Scientist: A glycine, with no side chain to cover its backbone, sits in a loop of this site on a bacterial FAS1-like dehydratase domain-containing protein. The binder is an antibody Fv, numbered sequentially along each chain rather than by an antibody scheme.

The target sequence is: MAKKLLVYDELEVGRKFKPATYTLTKETIGKYAEAVEDRNPLYLDEAQAKNSAFKGLISHPTTAAIYSLASIMTEGEMPPGGIHAKQFFEFHTPARPGDALTTTATVVDKYIKREKKYVVFETTTVNQKGEKIVTGKMTAIIPQ

The starting antibody is: VH: QVQLQQSGAELVKPGASVKLSCKASGYTFTDYFINWVRQRPEQGLEWIGWILVEYSFAQYNEKFKGKATLTTDTSSSTAYMQLSRLTSEDSAVYFCARKYYNEALDYWGQGTLVTVSA VL: DIVMTQSPATLSVTPGDRVSLSCRASQSIGGDLHWYQQKSHESPRLLIKYASTLQSGIPSRFSGSGSGSDFTLSINSVEPEDVGVYYCQNVYGMPPTFGAGTKLELK

Backbone model:
Amino acid sequence: MAKKLLVYDELEVGRKFKPATYTLTKETIGKYAEAVEDRNPLYLDEAQAKNSAFKGLISHPTTAAIYSLASIMTEGEMPPGGIHAKQFFEFHTPARPGDALTTTATVVDKYIKREKKYVVFETTTVNQKGEKIVTGKMTAIIPQ
Amino acid sequence: QVQLQQSGAELVKPGASVKLSCKASGYTFTDYFINWVRQRPEQGLEWIGWILVEYSFAQYNEKFKGKATLTTDTSSSTAYMQLSRLTSEDSAVYFCARKYYNEALDYWGQGTLVTVSA
Amino acid sequence: DIVMTQSPATLSVTPGDRVSLSCRASQSIGGDLHWYQQKSHESPRLLIKYASTLQSGIPSRFSGSGSGSDFTLSINSVEPEDVGVYYCQNVYGMPPTFGAGTKLELK
Repeated sequence: MAKKLLVYDELEVGRKFKPATYTLTKETIGKYAEAVEDRNPLYLDEAQAKNSAFKGLISHPTTAAIYSLASIMTEGEMPPGGIHAKQFFEFHTPARPGDALTTTATVVDKYIKREKKYVVFETTTVNQKGEKIVTGKMTAIIPQ
Repeated sequence: QVQLQQSGAELVKPGASVKLSCKASGYTFTDYFINWVRQRPEQGLEWIGWILVEYSFAQYNEKFKGKATLTTDTSSSTAYMQLSRLTSEDSAVYFCARKYYNEALDYWGQGTLVTVSA
Repeated sequence: DIVMTQSPATLSVTPGDRVSLSCRASQSIGGDLHWYQQKSHESPRLLIKYASTLQSGIPSRFSGSGSGSDFTLSINSVEPEDVGVYYCQNVYGMPPTFGAGTKLELK
């Protein structure tokens, strides 16, 4: 079944997207750490991680690339010709194995520059305790 | 001056439902979570759940899933908790309290007494 | 659920005493513990965040210490208005759980 496409004219500033929850696993943490070639024991070695300031395994910060757009993606896909132009993350509390990570998103800006249609989204991800995990700002070009 | 003003005492029959309110003032309501806490005589404090006000997104203690439902009305800066299928075990004082993300419960309402008549 | 055990259940003191209230977690919770005071017929009041950070507006006679599974709330010179029940709260796990409380009373 074809998913709805994001449409520039429907992305008004202030539009809020439905929250989406992603469950983070030890497997995902490990696979991501290996994929980015960062084998820090904080991501891979439970015993060493427990003796750290974090008191247990944590995910690599940019694992956020997996879940930070989940809220937007539940309501639409990038249309053909769409571009993820910029991505900014601000990391707060580390995400851990077993966390239920809920991301919310809001359109915060839109503009036309050099005939291209830009939309800026802000995202916030919290864990099951309501702790702030990561905030993001994503700029997309949406040709439709 | 931050204030959470809770609705008045409730006397209800077993099996009924009740909806408690918590009206916020003195701060930006949508920037905070509202938490709900139960205090039964001789049993101390129990966390019920929180609601992230801006997005009406709630999380519950498993013990209270199906019992409590958290909602908000941002136009009136009011949080609500509905308690359903009440029994005598639900007789308690119910508090609302605000929380900023990783912070603690820094301001509490005065509490609402719910009495479920046997 | 993480069980928080507070001791003693009741502590009778004289104004000016230095007192310590114990809170023990059933597993390590790092520093993820808050302390609240509840006076008779009032709502709880936040005293200490994250084991040791004094909340704004709380008198400096209150302090918190500990990490892992053993935590202490200290009052270095008890005043009559400190009468009430003191609760610790675990915020490491879900659900965040409270201890049964320590009642502080005057002799």

How does the antibody meet that glycine?

Colleague: The structures and effects I describe are a model's predictions, plausible but unconfirmed by measurement. Heavy-chain Phe33 and Trp50 lie against the glycine, target Gly130, while the light chain meets the neighbouring Gln128 and Lys129. Other heavy-chain residues reach nearby strands and loops.

Scientist: Light-chain Ile29, in CDR-L1, has no steady contact with the target. What does Ile29 to Trp do?

Colleague: It is predicted to boost binding, so this mutant becomes the template, the design on which further substitutions are made. Trp makes no steady target contact either, so the contacts don't explain the gain.

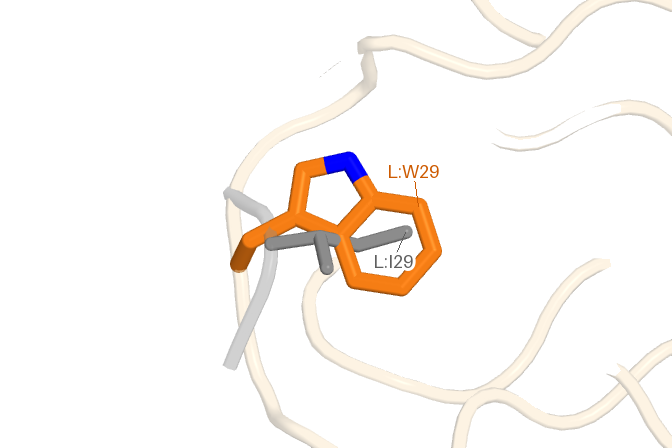
Light-chain Ile29 to Trp, with the old side chain gray and the new one orange; target residues, blue in close-ups, are too distant to appear here. Throughout, dashed lines are the polar contacts of just the one model drawn; the text counts only contacts that most of the models share.

Scientist: And light-chain Val91 to Ile, in CDR-L3? In the template, Val only grazes target Lys129.

Colleague: That is expected to hurt, so Val stays. Ile brushes target Lys129 and Glu131, while heavy-chain Trp50 loses its packing against target Gln128. The extra bulk may shift how the two chains meet the loop.

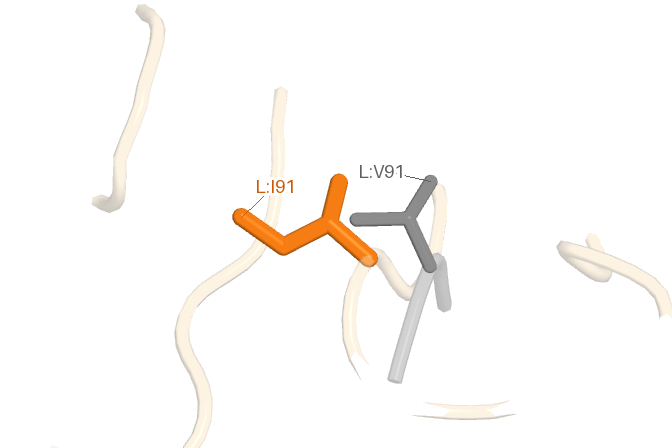
Light-chain Val91 to Ile, with no target residue near enough to draw.

Scientist: Light-chain Met94, also in CDR-L3, rests against target Gln128 and Lys129. What about Met94 to Tyr?

Colleague: The substitution is predicted to be beneficial and joins the template. Tyr covers the same two residues, and light-chain Val91 gains a backbone hydrogen bond to target Lys129. A rigid ring may support those long side chains better than flexible Met does.

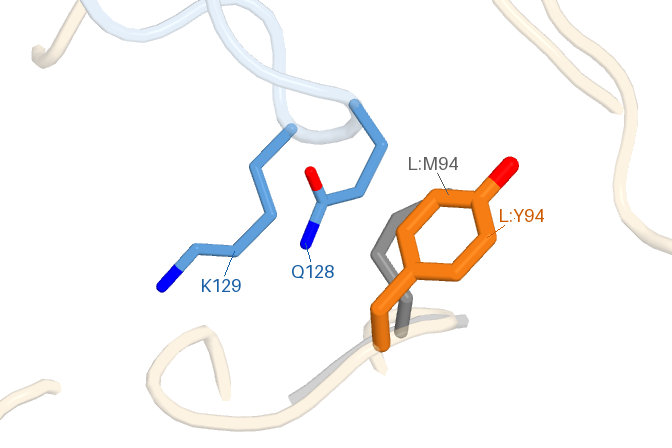
Light-chain Met94 to Tyr, beside target Gln128 and Lys129.

Scientist: In CDR-H2, heavy-chain Leu52 just brushes target Thr104. How does Leu52 to Ser fare?

Colleague: It is predicted to diminish binding sharply, and Leu is kept. Ser has no steady target contact. Heavy-chain Phe57 gains packing against target Thr104 and Val126, but heavy-chain Tyr55 loses target Lys16 and its hydrogen bond to Thr106. Heavy-chain Asn102 also loses its bond to target Thr93. Leu probably braces the residues that do the touching.

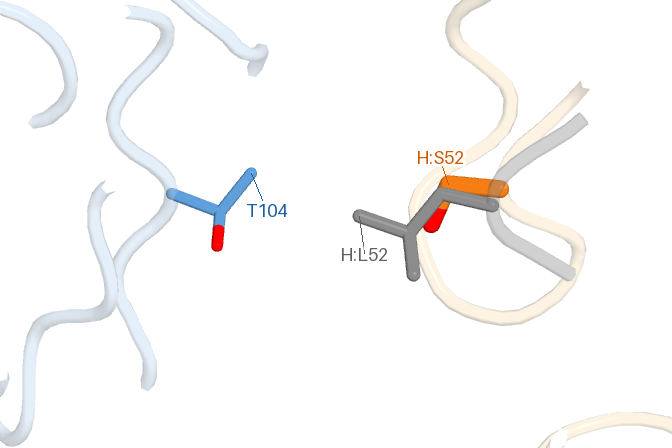
Heavy-chain Leu52 to Ser, near target Thr104.

Scientist: That heavy-chain Tyr55 lies against target Lys16, Pro19 and Thr104, and hydrogen-bonds to Thr106. What happens with Tyr55 to Trp?

Colleague: This one is expected to help, and the template takes it up. Trp keeps all three packing partners but gives up the hydrogen bond. Its broader ring may cover the proline and the lysine's hydrocarbon stem well enough to outweigh that loss.

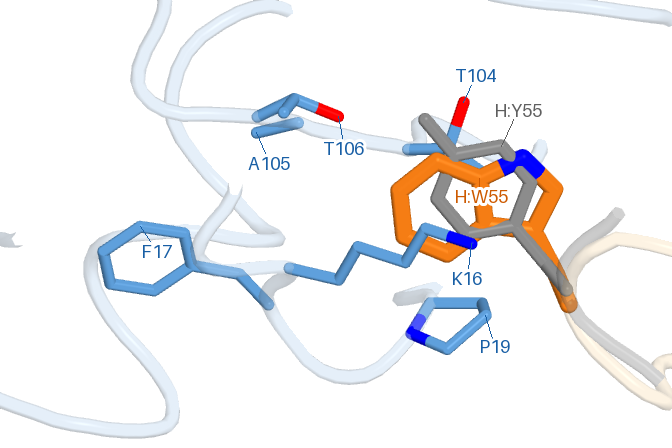
Heavy-chain Tyr55 to Trp, among target residues including Lys16, Pro19, Thr104 and Thr106.

Scientist: Heavy-chain Phe33, in CDR-H1, sits on target Gly130. What does Phe33 to Leu give?

Colleague: A change predicted to be deleterious, so Phe remains. Leu still touches the glycine, but a branched side chain probably fits exposed backbone less closely than a flat ring.

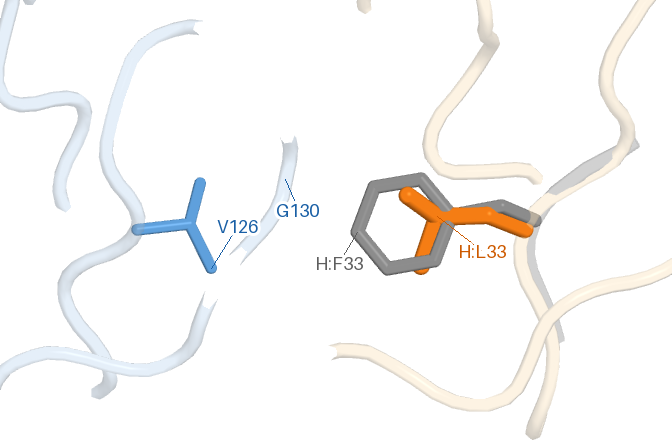
Heavy-chain Phe33 to Leu, near target Val126 and Gly130.

Scientist: Heavy-chain Trp50, in CDR-H2, spans target Gln128, Lys129 and Gly130 and hydrogen-bonds to the Gln128 backbone. What about Trp50 to Gln?

Colleague: It is expected to hurt badly, and the template keeps Trp. The mutant cannot be placed reliably on the target. Gln can donate a hydrogen bond, but it presumably cannot replace the wide ring lying along the loop.

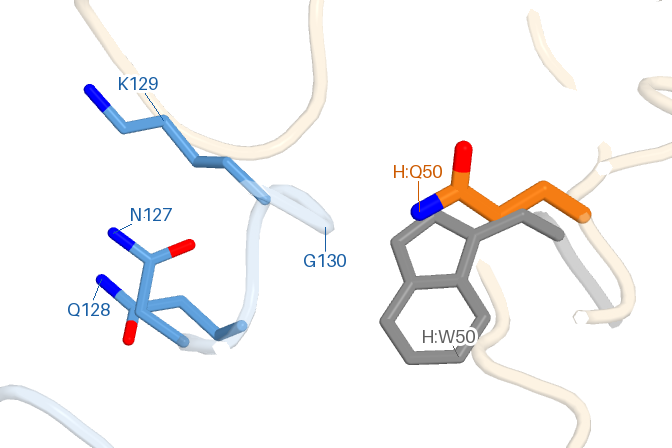
Heavy-chain Trp50 to Gln, with target Asn127, Gln128, Lys129 and Gly130.

Scientist: Light-chain Tyr92, in CDR-L3, makes a backbone hydrogen bond to target Lys129. What follows from Tyr92 to His?

Colleague: The substitution is predicted to be neutral and isn't carried forward. His makes the same bond, which plausibly depends little on the side chain.

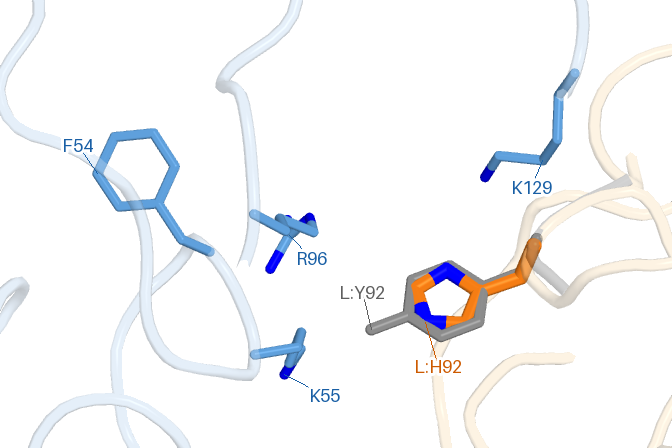
Light-chain Tyr92 to His, with target Phe54, Lys55, Arg96 and Lys129.

Scientist: And light-chain Tyr94 to Asn, where the ring now covers target Gln128 and Lys129?

Colleague: That is predicted to diminish binding greatly, so Tyr stays. Asn still meets both residues, but heavy-chain Gln59 loses its contact with target Gln128. The order of Tyr, then Met, then Asn suggests that this spot rewards a large, mostly nonpolar surface.

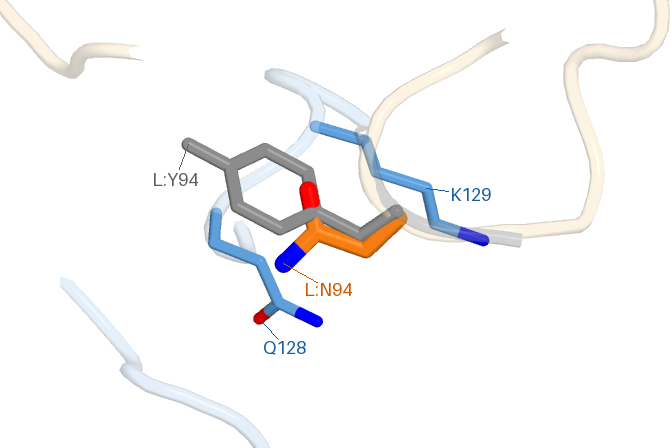
Light-chain Tyr94 to Asn, beside target Gln128 and Lys129.

Scientist: In CDR-H3, heavy-chain Tyr101 nestles against target Val126 and Lys132. What does Tyr101 to Trp do?

Colleague: It is predicted to be strongly deleterious and is dropped. Trp keeps both contacts, but heavy-chain Glu54 and Trp55 lose their packing against target Lys16, and Trp55 picks up target Thr102, Thr124 and Val126. The larger ring may push the antibody into a different seating.

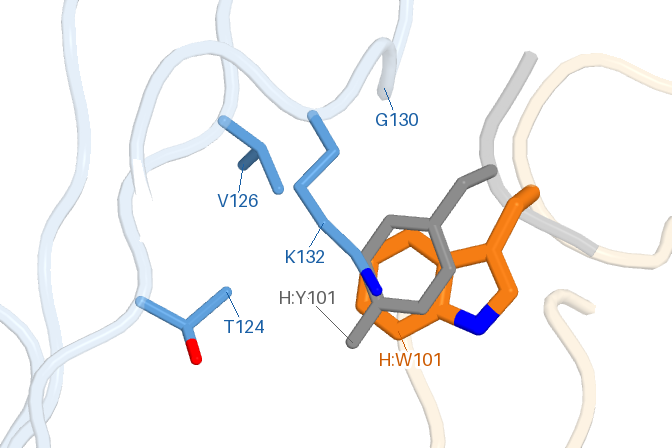
Heavy-chain Tyr101 to Trp, with target Thr124, Val126, Gly130 and Lys132.

Scientist: How about heavy-chain Tyr101 to Val, at that same contact with target Val126 and Lys132?

Colleague: Val is expected to hurt severely, leaving the template unchanged. No dependable bound arrangement emerges. Although hydrophobic, Val is probably too short to reach both partners.

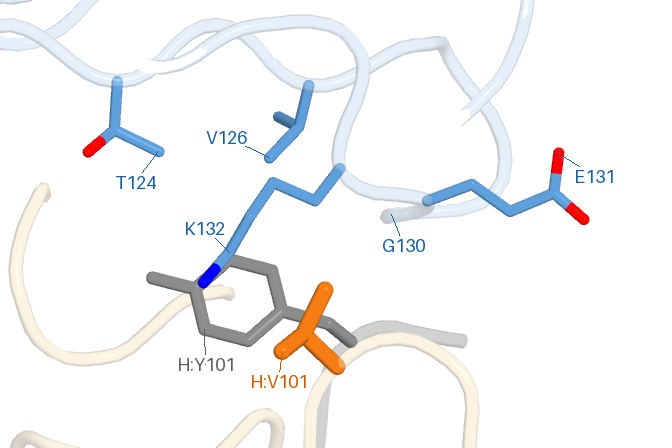
Heavy-chain Tyr101 to Val, laid onto the template's pose near target Val126, Glu131 and Lys132.

Scientist: Next door, heavy-chain Tyr100 only skims target Lys132. What comes of Tyr100 to Trp?

Colleague: Binding is predicted to stay about the same, so the template retains Tyr. Trp has no steady target contact, which suggests that the glancing touch contributes little.

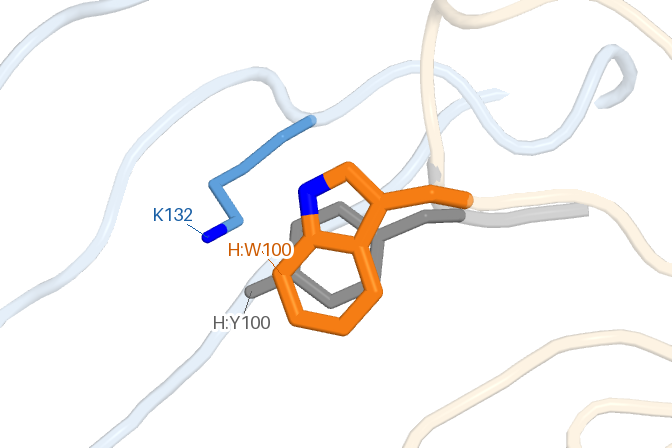
Heavy-chain Tyr100 to Trp, near target Lys132.

Scientist: Back at the ring against target Val126 and Lys132, what about heavy-chain Tyr101 to Asn?

Colleague: Asn is predicted to diminish binding steeply and is not kept. The mutant's position on the target is uncertain. A small amide likely offers too little nonpolar surface for the valine and the lysine's stem.

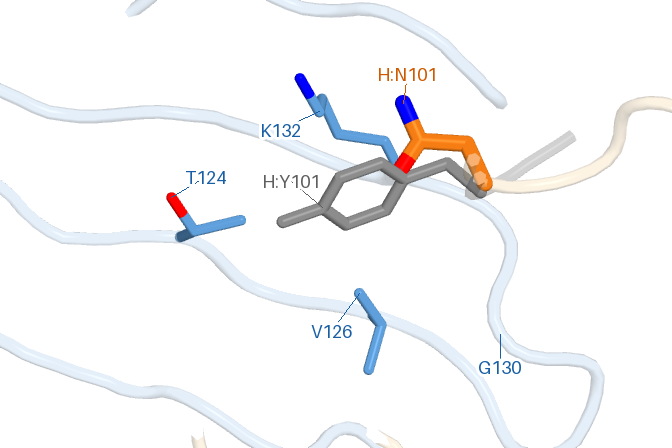
Heavy-chain Tyr101 to Asn, laid onto the template's pose with target Thr124, Val126, Gly130 and Lys132.

Scientist: And heavy-chain Tyr100 to Met, replacing the ring that skims target Lys132?

Colleague: That is expected to hurt, so Tyr stays. Met lacks steady target contact, but so does the tolerated Trp, so contacts don't explain the difference. An aromatic ring here may help shape CDR-H3.

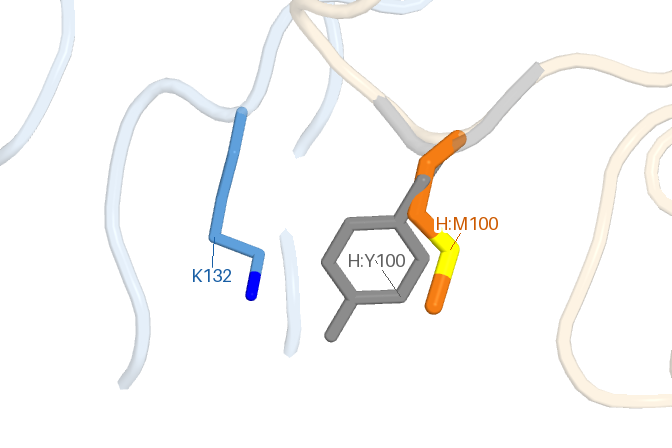
Heavy-chain Tyr100 to Met, near target Lys132.

Scientist: What does heavy-chain Trp50 to Asp do, where Trp lies along target Gln128 through Gly130?

Colleague: It is predicted to be highly deleterious, and Trp remains. As with Gln, there is no trustworthy placement. Losing the ring is the likely shared cause, and a charged Asp side chain also cannot donate the hydrogen bond.

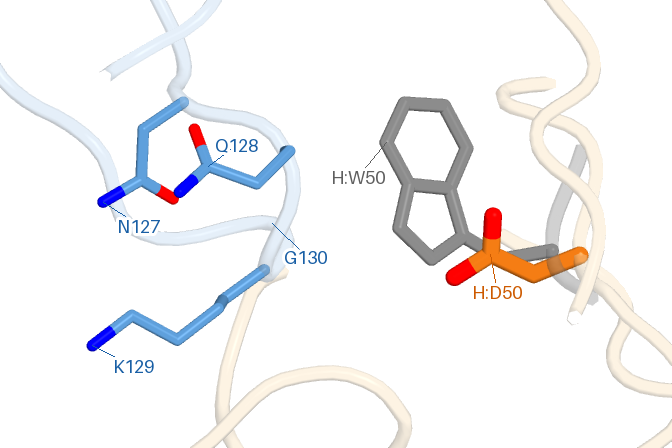
Heavy-chain Trp50 to Asp, with target Asn127, Gln128, Lys129 and Gly130.

Scientist: How does heavy-chain Tyr101 to Gln fare, given Tyr's packing against target Val126 and Lys132?

Colleague: It is expected to hurt greatly and is set aside. Again the bound arrangement is unresolved. With Trp, Val, Asn and Gln all far behind, Tyr's size and shape both seem to matter.

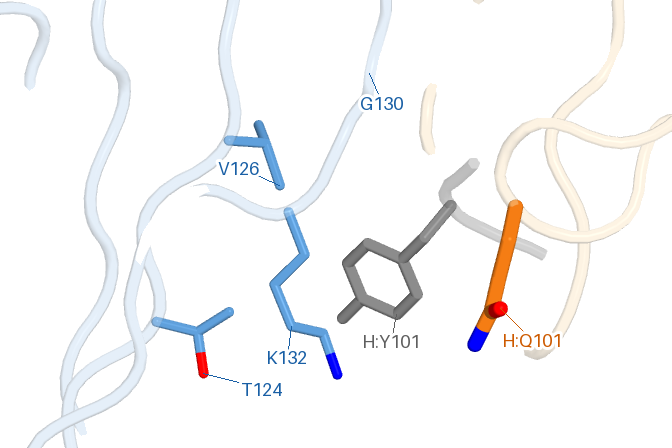
Heavy-chain Tyr101 to Gln, laid onto the template's pose with target Thr124, Val126, Gly130 and Lys132.

Scientist: And heavy-chain Phe33 to Arg, where Phe covers target Gly130?

Colleague: Arg is predicted to diminish binding drastically, so Phe is retained. This mutant has no reliable placement. Like Leu, Arg lacks the ring, and it may also bring an unwelcome positive charge near target Lys129 and Lys132.

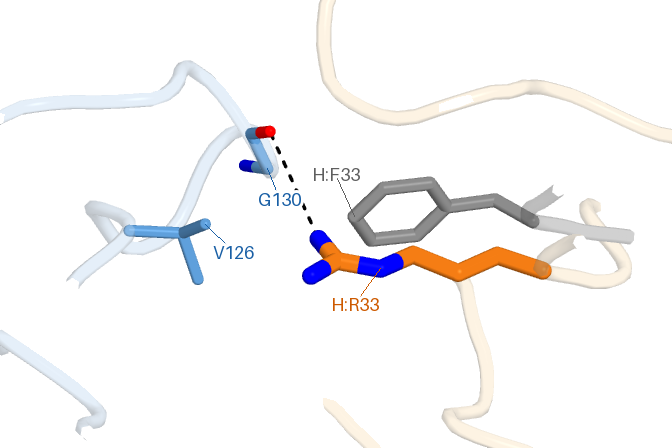
Heavy-chain Phe33 to Arg, near target Val126 and Gly130.

Scientist: Which design comes out best overall?

Colleague: The template carrying light-chain Ile29 to Trp, light-chain Met94 to Tyr and heavy-chain Tyr55 to Trp. It is predicted to bind far better than the start, and its interface is modelled with confidence.

Its sequence is: VH: QVQLQQSGAELVKPGASVKLSCKASGYTFTDYFINWVRQRPEQGLEWIGWILVEWSFAQYNEKFKGKATLTTDTSSSTAYMQLSRLTSEDSAVYFCARKYYNEALDYWGQGTLVTVSA VL: DIVMTQSPATLSVTPGDRVSLSCRASQSWGGDLHWYQQKSHESPRLLIKYASTLQSGIPSRFSGSGSGSDFTLSINSVEPEDVGVYYCQNVYGYPPTFGAGTKLELK

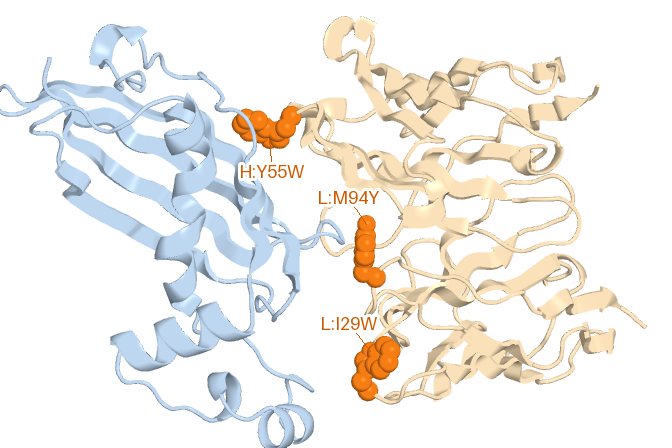
The whole final complex, with the target pale blue, the antibody pale orange and the substituted side chains as orange spheres.

Scientist: So what does this target want from a binder?

Colleague: The predictions favor aromatic rings sized to each patch. Heavy-chain Phe33 and Trp50 and light-chain Tyr94 cover the target loop from Gln128 to Gly130. Heavy-chain Tyr101 fits target Val126 and Lys132, while heavy-chain Trp55 suits target Lys16, Pro19 and Thr104.

Polar contacts surround them. Light-chain position 92 makes its backbone hydrogen bond with either Tyr or His. Heavy-chain Glu54 forms a salt bridge with target Lys16, and heavy-chain Asn102 hydrogen-bonds to target Thr93 and the Lys132 backbone, though no mutant tests those two.

Where direct contact is slight or absent, the predictions favor heavy-chain Leu52, an aromatic at heavy-chain 100, and light-chain Trp29 and Val91. They argue against trading the main packing rings for aliphatic, small polar or charged side chains, and against adding bulk at heavy-chain 101 or light-chain 91.